# Minibinder design against a peptidase M15A domain

The target is a peptidase M15A C-terminal domain-containing protein from Betaproteobacteria.

Target sequence: MNTSPQLSPHFSLREFTASQTAALYNIDNSLPVNMLENAAYTCEQLEKVRAILGNNPLIITSGWRNPALNKAVGGSASSDHATARAVDIRCPKFGTARTIARTLAASNIEFDQLILESPTLPSAWVHIGFRKGANRRQVLTKFAGNKTYFAGIK

Starting binder: MTDDDDNTIYVNVEDLEDAEEAISPELRASLSPASRATLLAALSRIRAGLLSPARRRVRESRYPFRLRDADGVERDITFVFFRR

The two are predicted to dock like this:
């Protein structure tokens, strides 16, 4: 039995809030009660992501970010991580970040943003965010070092 | 695949320290000097407006430009400013 509360069948509160940066800088990244509804909805959508990716385990490298953590990682002030609406993921058993992004973009899952991040680096990941009733279905690629985004998965 | 996808540049308004950062080195090199100056002035005004309190709720807005490349040929380029 998992000792962390579950936000959804495969996703725990611990993995949604865990951060190597938070641990490194001794930042308490606990999820506040007023973000619980957003976190639960996001993890409900991640169950669909997981299914689309062959029911392989997702690695959440960043989920919820409190203000201190968001600043420490250089996140945008309006980042959806800061309202528990987005996650950064990898799924090594399924494929590269590029393959994951292309698969999700081609699927029928509803999302607000789907961003392939740093695809030329081994540290590449996928950012996916959800805004219930307000999804843009925006699909972008951001290369490390660039200030602008390309439309689509590059 | 549409021409809009190939000629559309997405900019996270909050990531920019100034409007010049929205113009990549590749884009800057491809445009005439006059078009670069025109684009920078317009992007500076757009960025200032989007950062104002009156427009902070705008999640996405599109700004089409007709610019001349280094060879004098007109190009359509759209900037989409968004919040992440």
């Amino acid at each position: 039995m998992n000792t962390s509360p579950q936000l959804s069948p495969h996703f725990s509160l611990r993995e949604f809030t865990a951060s190597q940066t938070a641990a490194l800088y001794n930042i308490d990244n606990s999820l506040p009660v007023n973000m619980l509804e957003n976190a639960a909805y996001t993890c409900e959508q991640l169950e669909k992501v997981r299914a689309i990716l062959g029911n392989n385990p997702l690695i959440i490298t960043s989920g919820w970010r409190n203000p201190a953590l968001n600043k420490a990682v250089g996140g945008s002030a309006s980042s959806d991580h800061a309202t528990a609406r987005a996650v950064d993921i990898r799924c090594p058993k399924f494929g590269t970040a590029r393959t994951i992004a292309r698969t999700l973009a081609a699927s029928n899952i509803e999302f607000d943003q789907l961003i392939l991040e740093s695809p030329t680096l081994p540290s590449a990941w996928v950012h996916i965010g959800f805004r219930k009733g307000a999804n843009r279905r925006q699909v972008l690629t951001k290369f490390a070092g660039n200030k602008t985004y390309f439309a689509g998965i590059k | 695949m549409t021409d809009d996808d190939d000629n559309t540049i997405y900019v996270n308004v909050e990531d920019l320290e100034d409007a010049e950062e929205a113009i990549s080195p590749e884009l800057r090199a491809s445009l005439s000097p006059a078009s670069r100056a025109t684009l920078l002035a317009a992007l500076s005004r757009i960025r200032a407006g989007l950062l104002s309190p009156a427009r902070r709720r705008v999640r996405e807005s599109r700004y089409p430009f007709r610019l001349r490349d280094a060879d004098g040929v007109e190009r359509d380029i759209t900037f989409v400013f968004f919040r992440r």

Every structure and outcome here is a computed prediction, not a laboratory measurement.

## Round 1: D15E

Computed for D15E: tighter binding than the starting design, our first reference. In a binder loop, D15 hydrogen-bonds to target S76. Glutamate, one carbon longer, instead forms a salt bridge with target K142 and both hydrogen-bonds to and rests against target Y149. The extra reach probably brings the acid to better partners. This variant becomes the reference.

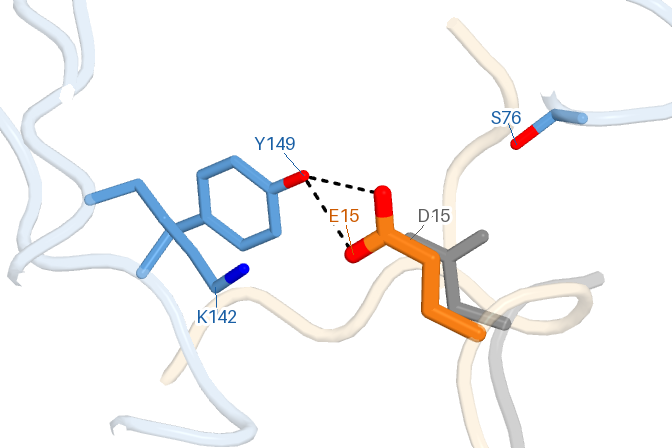
D15E with target S76, K142 and Y149, showing the old side chain in gray, the new one in orange and target residues in blue. Throughout, dashed lines are the polar contacts of just the one model drawn; the text counts only contacts that most of the models share.

## Round 2: E14A/E15R

For E14A/E15R, the predicted call is far worse. Binder loop residue E14 hydrogen-bonds to the backbone of target A77 and S78 and to the S78 side chain. Alanine cannot replace those bonds, and arginine reverses the charge that suits target K142. Neither new residue holds a contact, and the binder docks differently. Both swaps are dropped.

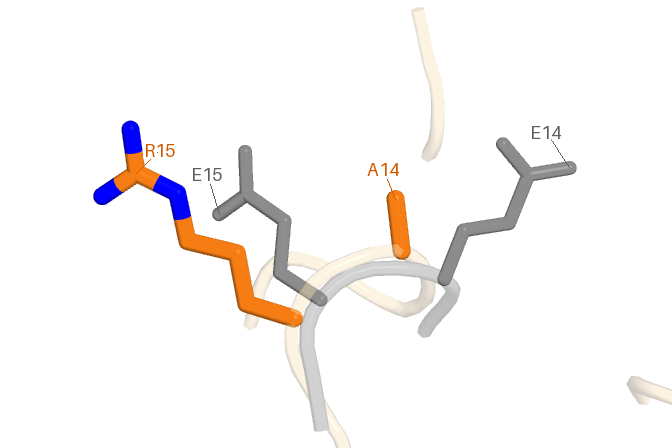
E14A/E15R, with the old binder laid onto the new pose and no target residue near enough to draw.

## Round 3: D6E/R84L

With D6E/R84L in place, the binder is expected to bind much more weakly. Its terminal R84 lies against target I115 and H127, pairs with E117, and hydrogen-bonds to H127 and Y149. Leucine, with no polar side-chain group, settles against target S79 and Q113 instead. Binder loop position 6 loses a faint touch on target K154, and binder E14 loses its bonds to the target backbone. The reference stands.

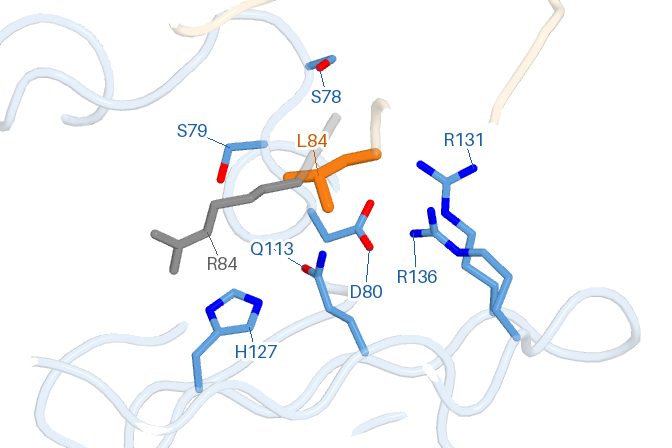
R84L among target S78, S79, D80, Q113, H127, R131 and R136.

## Round 4: E21D

What E21D does to predicted binding is essentially nothing. The shorter acid in this binder loop still leans on target K147 but gives up the salt bridge, while binder D5 gains contact with target A151. The bridge seems dispensable, though the new contact may offset its loss. E21 stays.

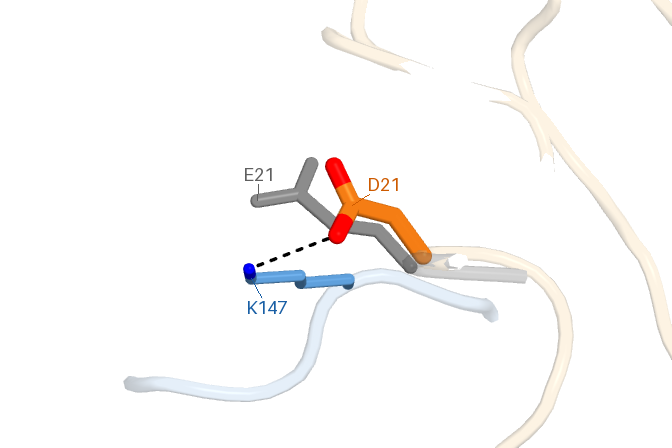
E21D beside target K147.

## Round 5: L16Y

In the prediction, L16Y looks like a step backward. Binder loop residue L16 only grazes target K147, and tyrosine finds no lasting partner. Binder D5 again picks up target A151. These small changes do not explain the decline, and L16 is retained.

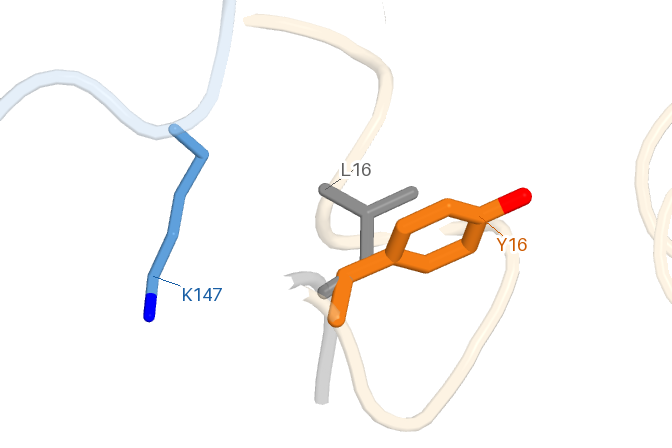
L16Y near target K147.

## Round 6: Y10W/E15F

Computed for Y10W/E15F: much weaker binding. On the binder's first strand, tryptophan preserves tyrosine's contacts with target Q138, L140, Y149 and A151, including the backbone hydrogen bond to Y149. Phenylalanine at 15 abandons target K142 and Y149 for G75 and S76, and binder R84 also loses its bond to Y149. Losing the acid is a plausible cause, but tryptophan is not tested alone. Neither swap is kept.

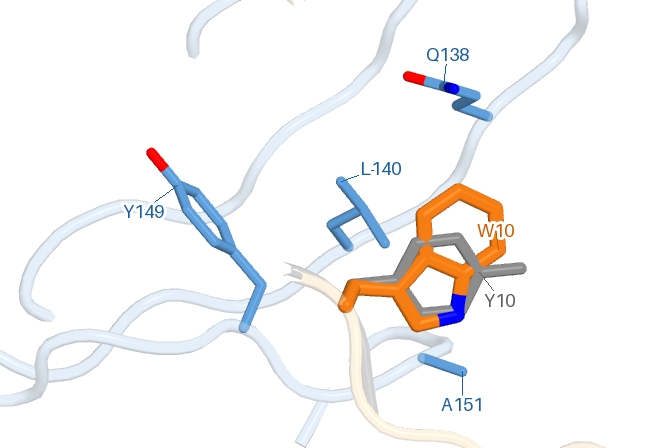
Y10W against target Q138, L140, Y149 and A151.

## Round 7: R59Q/F82Y

R59Q/F82Y is predicted to be far worse. In the reference, binder loop residue R59 forms a salt bridge with target D112, hydrogen-bonds to the A134 backbone, and lies along R131 and R136 despite their like charge. F82, on the binder's third strand, covers target Q138, L140 and Y149. The swaps remove a charge and add a hydroxyl at a largely nonpolar contact. Either could hurt, but the variant has no reliable placement to inspect, and it is discarded.

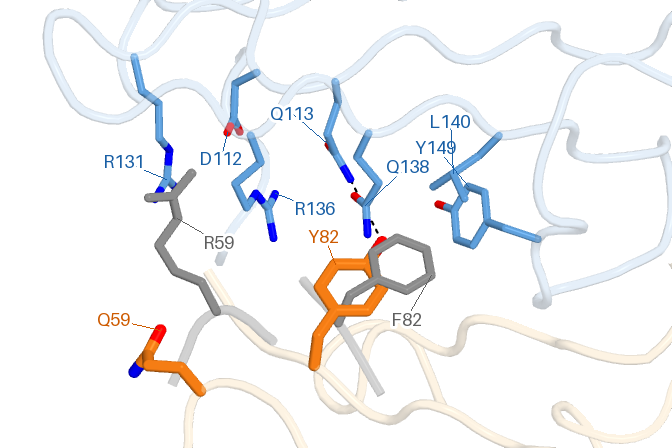
R59Q/F82Y with target D112, Q113, R131, R136, Q138, L140 and Y149.

## Round 8: E60P

With E60P in place, the modelled binder holds the target less well. E60, on the binder's second strand, hydrogen-bonds to target Q138. Proline loses that bond, and neighbouring R59 loses its contacts with target D112 and R131. Proline lacks a backbone NH and suits strands poorly, so it may disturb the whole segment. The reference is unchanged.

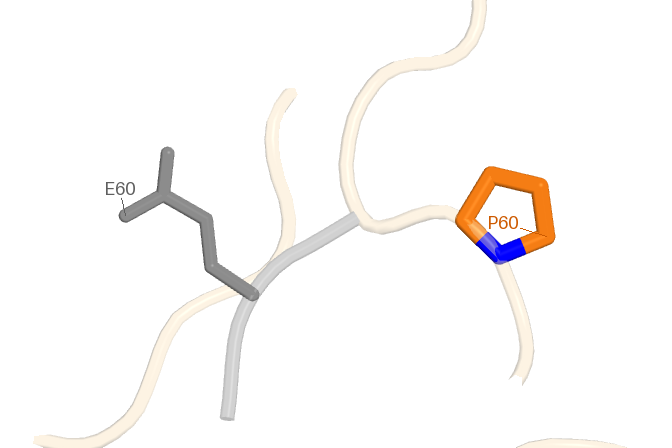
E60P, with the old binder overlaid on the new pose and no target residue within drawing range.

## Round 9: E14V/E21D

E14V/E21D sharply reduces predicted binding. Valine cannot make glutamate's hydrogen bonds to target A77 and S78, and the binder shifts: V14 brushes target K93, D21 meets target P92, and binder R84 leaves target H127. Since E21D alone is neutral, suspicion falls mainly on valine. Both swaps are set aside.

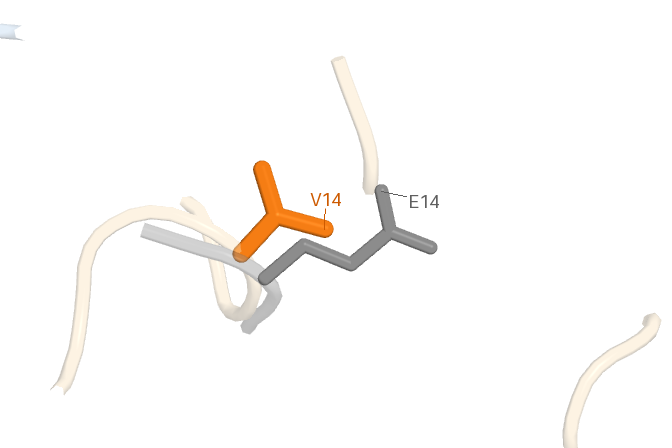
E14V, with the old binder superposed on the new pose and no target residue close enough to show.

## Round 10: E14D/E21R

The E14D/E21R mutant looks like a setback in the model. Binder D14 keeps a hydrogen bond to target S78 and touches S76, but loses the bonds to the target backbone. Binder R21 turns a salt bridge with target K147 into a meeting of positive charges. Repulsion is a reasonable suspect, although the effects cannot be separated. The pair is not adopted.

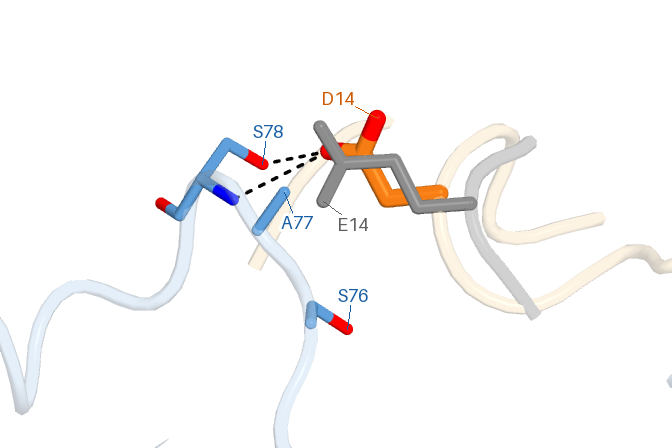
E14D beside target S76, A77 and S78.

## Round 11: L16S/F82H

Computed for L16S/F82H: a large loss of binding. Serine removes a nonpolar binder side chain that scarcely reaches target K147, and histidine puts a smaller, polar ring where binder F82 meets target L140 and Y149. No dependable pose emerges. Both swaps tried at 82 add polarity and fare badly, but each has a companion. The reference holds.

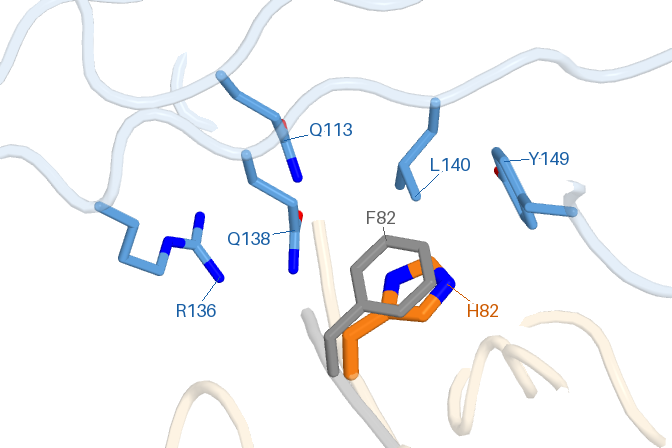
F82H, with the variant laid onto the earlier pose beside target Q113, R136, Q138, L140 and Y149.

## Round 12: E21R/E60P

The predicted verdict on E21R/E60P is far worse. It puts a positive charge where the binder faces target K147 and removes the acid that bonds to target Q138. The complex is too uncertain to read contacts from. The drop exceeds that of E60P alone, suggesting that R21 adds a cost. Neither swap goes forward.

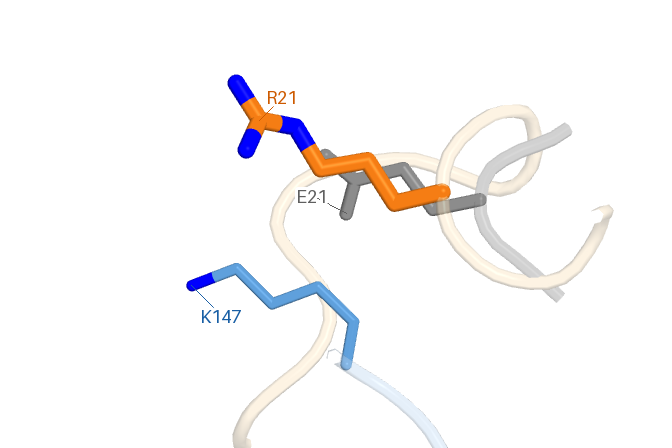
E21R with target K147.

## Round 13: S24P/E60D

With S24P/E60D in place, the binder is expected to bind better. Binder loop residue S24 has no stable contact, while proline just reaches target T148. D60 retains the hydrogen bond to target Q138, and binder D5 gains target A151. Proline may stiffen the loop, or the shorter acid may fit better; the contacts do not decide. Both swaps enter the reference.

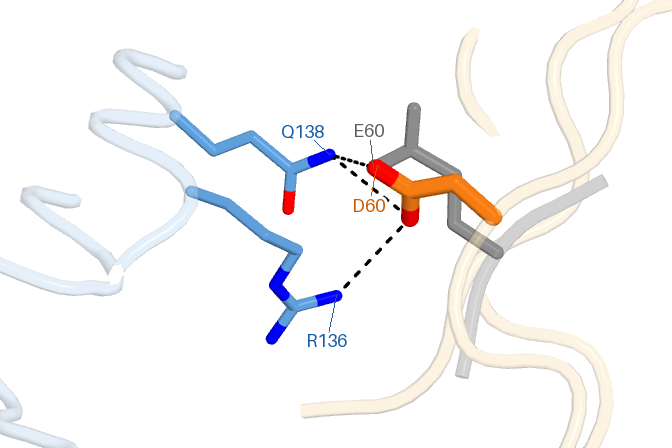
E60D beside target R136 and Q138.

## Round 14: R83H/R84N

R83H/R84N leaves predicted binding about the same. Binder position 83 hydrogen-bonds to target R136 through its backbone, which histidine can do equally well. N84 gives up arginine's contacts but bonds to target S76 and, through its backbone, R131. Binder D6 gains a salt bridge with target K154 as binder E21 loses its bridge to K147. Gains and losses apparently balance, and the reference stays.

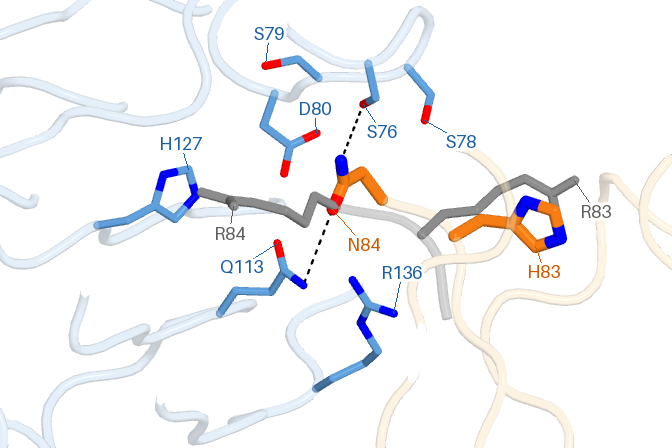
R83H/R84N among target S76, S78, S79, D80, Q113, H127 and R136.

## Round 15: N12L/P24D

N12L/P24D looks like a step down in the prediction. On the binder's first strand, leucine touches target Y149 as asparagine does, while D24 loses proline's slight contact with target T148. Several binder contacts slip elsewhere, including E21 with target K147 and R84 with target I115, though D6 gains target K154. No single cause stands out, and both swaps are dropped.

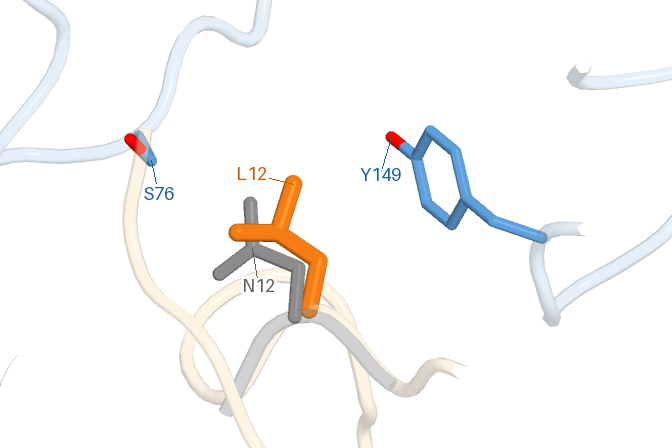
N12L near target S76 and Y149.

## Round 16: D60S/R84T

Computed for D60S/R84T: far weaker binding. Binder S60, short and uncharged, loses the bond to target Q138. Binder T84 rests on target S79 and D80 and bonds to R131 through its backbone, but its side chain replaces none of arginine's hydrogen bonds. Either loss could matter. The reference is retained.

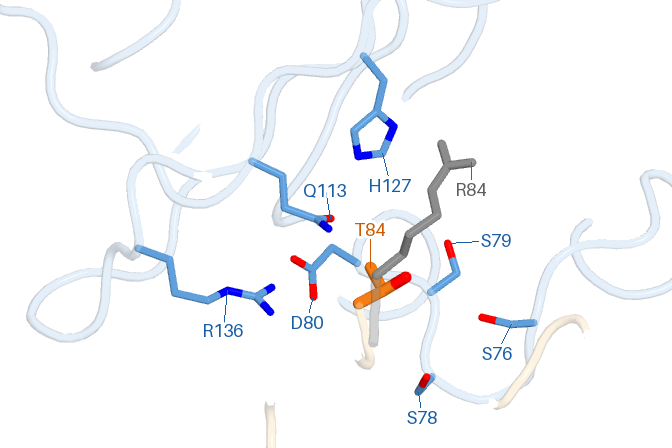
R84T among target S76, S78, S79, D80, Q113, H127 and R136.

## Round 17: E15R

For E15R alone, the predicted call is worse. Binder R15 leaves target Y149, touching S76 and bonding to the G74 backbone instead. A positive side chain probably suits the neighbourhood of target K142 poorly. The milder decline than in round 2 hints that E14A contributes there, although the references differ. E15 stays.

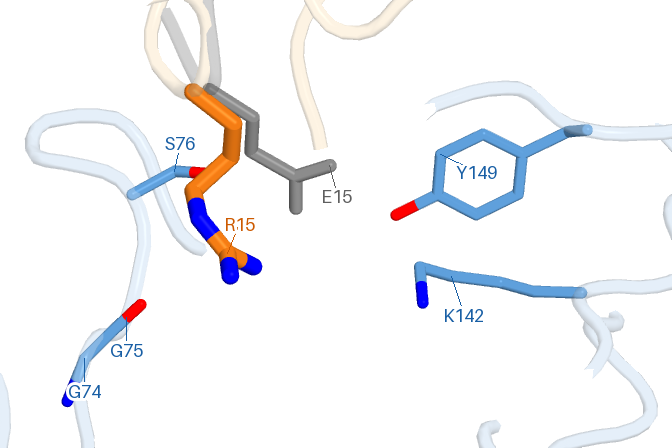
E15R with target G74, G75, S76, K142 and Y149.

## Round 18: E15D/D60E

With E15D/D60E restoring two starting residues, the binder is expected to bind less well. Binder D15 returns to target S76 and adds a backbone bond to K147, but loses Y149. Binder E60 still bonds to target Q138. The result agrees with round 1 without isolating position 60, and neither reversal is kept.

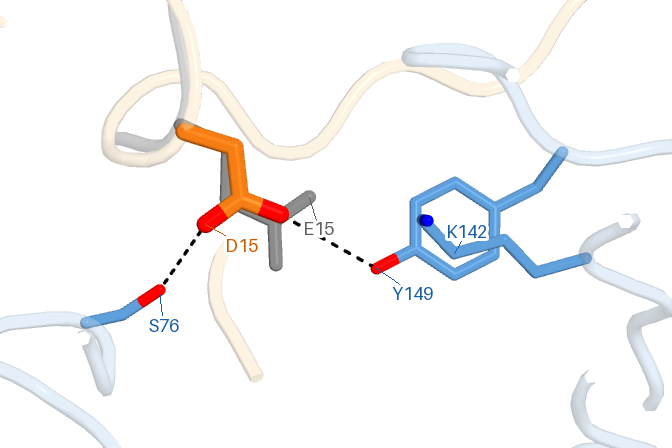
E15D with target S76, K142 and Y149.

## Round 19: E14D/R84Q

E14D/R84Q improves predicted binding. Binder D14 keeps the hydrogen bond to the target's S78 side chain. Binder Q84 trades arginine's partners for target S79 and D80, bonding to the D80 backbone and, through its own backbone, to R131. Binder D6 gains a salt bridge with target K154. Glutamine's amide may supply a bond that leucine and threonine miss, though neither swap is tested alone. Both are carried forward.

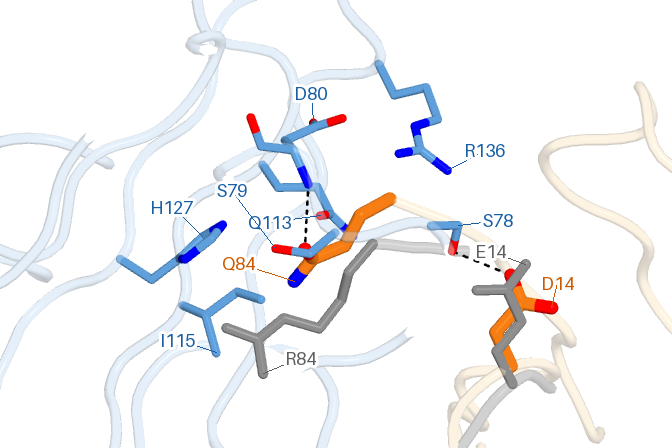
E14D/R84Q with target S78, S79, D80, Q113, I115, H127 and R136.

## The resulting design

The best design overall carries E14D/D15E/S24P/E60D/R84Q. It has a confidently modelled interface and is predicted to bind far better than the start.

Final binder: MTDDDDNTIYVNVDELEDAEEAIPPELRASLSPASRATLLAALSRIRAGLLSPARRRVRDSRYPFRLRDADGVERDITFVFFRQ

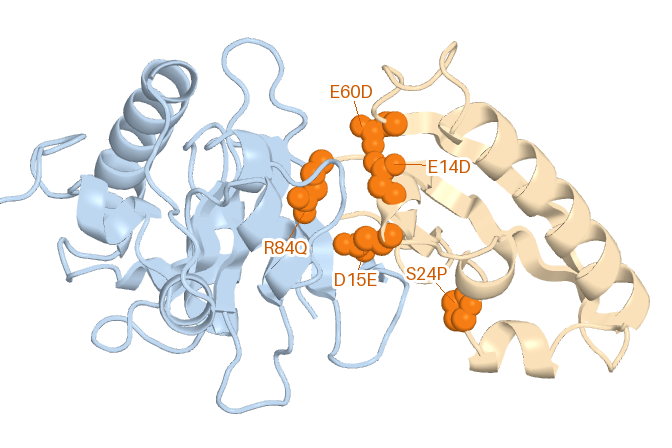
The whole final complex, with the target in pale blue, the binder in pale orange and side chains that differ from the start as orange spheres.

## What the target wants

The predictions favor an aromatic centre surrounded by polar contacts. Binder Y10 and F82 cover target L140 and Y149, and Y10 also bonds to the Y149 backbone. Binder R59 pairs with target D112. All three persist from the start, though their replacements are tested only alongside other swaps.

The clearest preference is glutamate at binder position 15, long enough to reach target K142 and Y149. Acids are also favored at binder 14, for target S78, and at binder 60, where the final aspartate meets target Q138 and R136. Either acid serves at binder 21, facing target K147. The best design pairs these with proline at 24 and glutamine at 84, whose separate contributions remain unknown.

The predictions discourage arginine at binder 15 and proline at 60, and also tyrosine at 16. On the weaker evidence of paired swaps, they disfavor nonpolar residues at 14 and 15, arginine at 21, more polar rings at 82, and leucine or threonine at 84.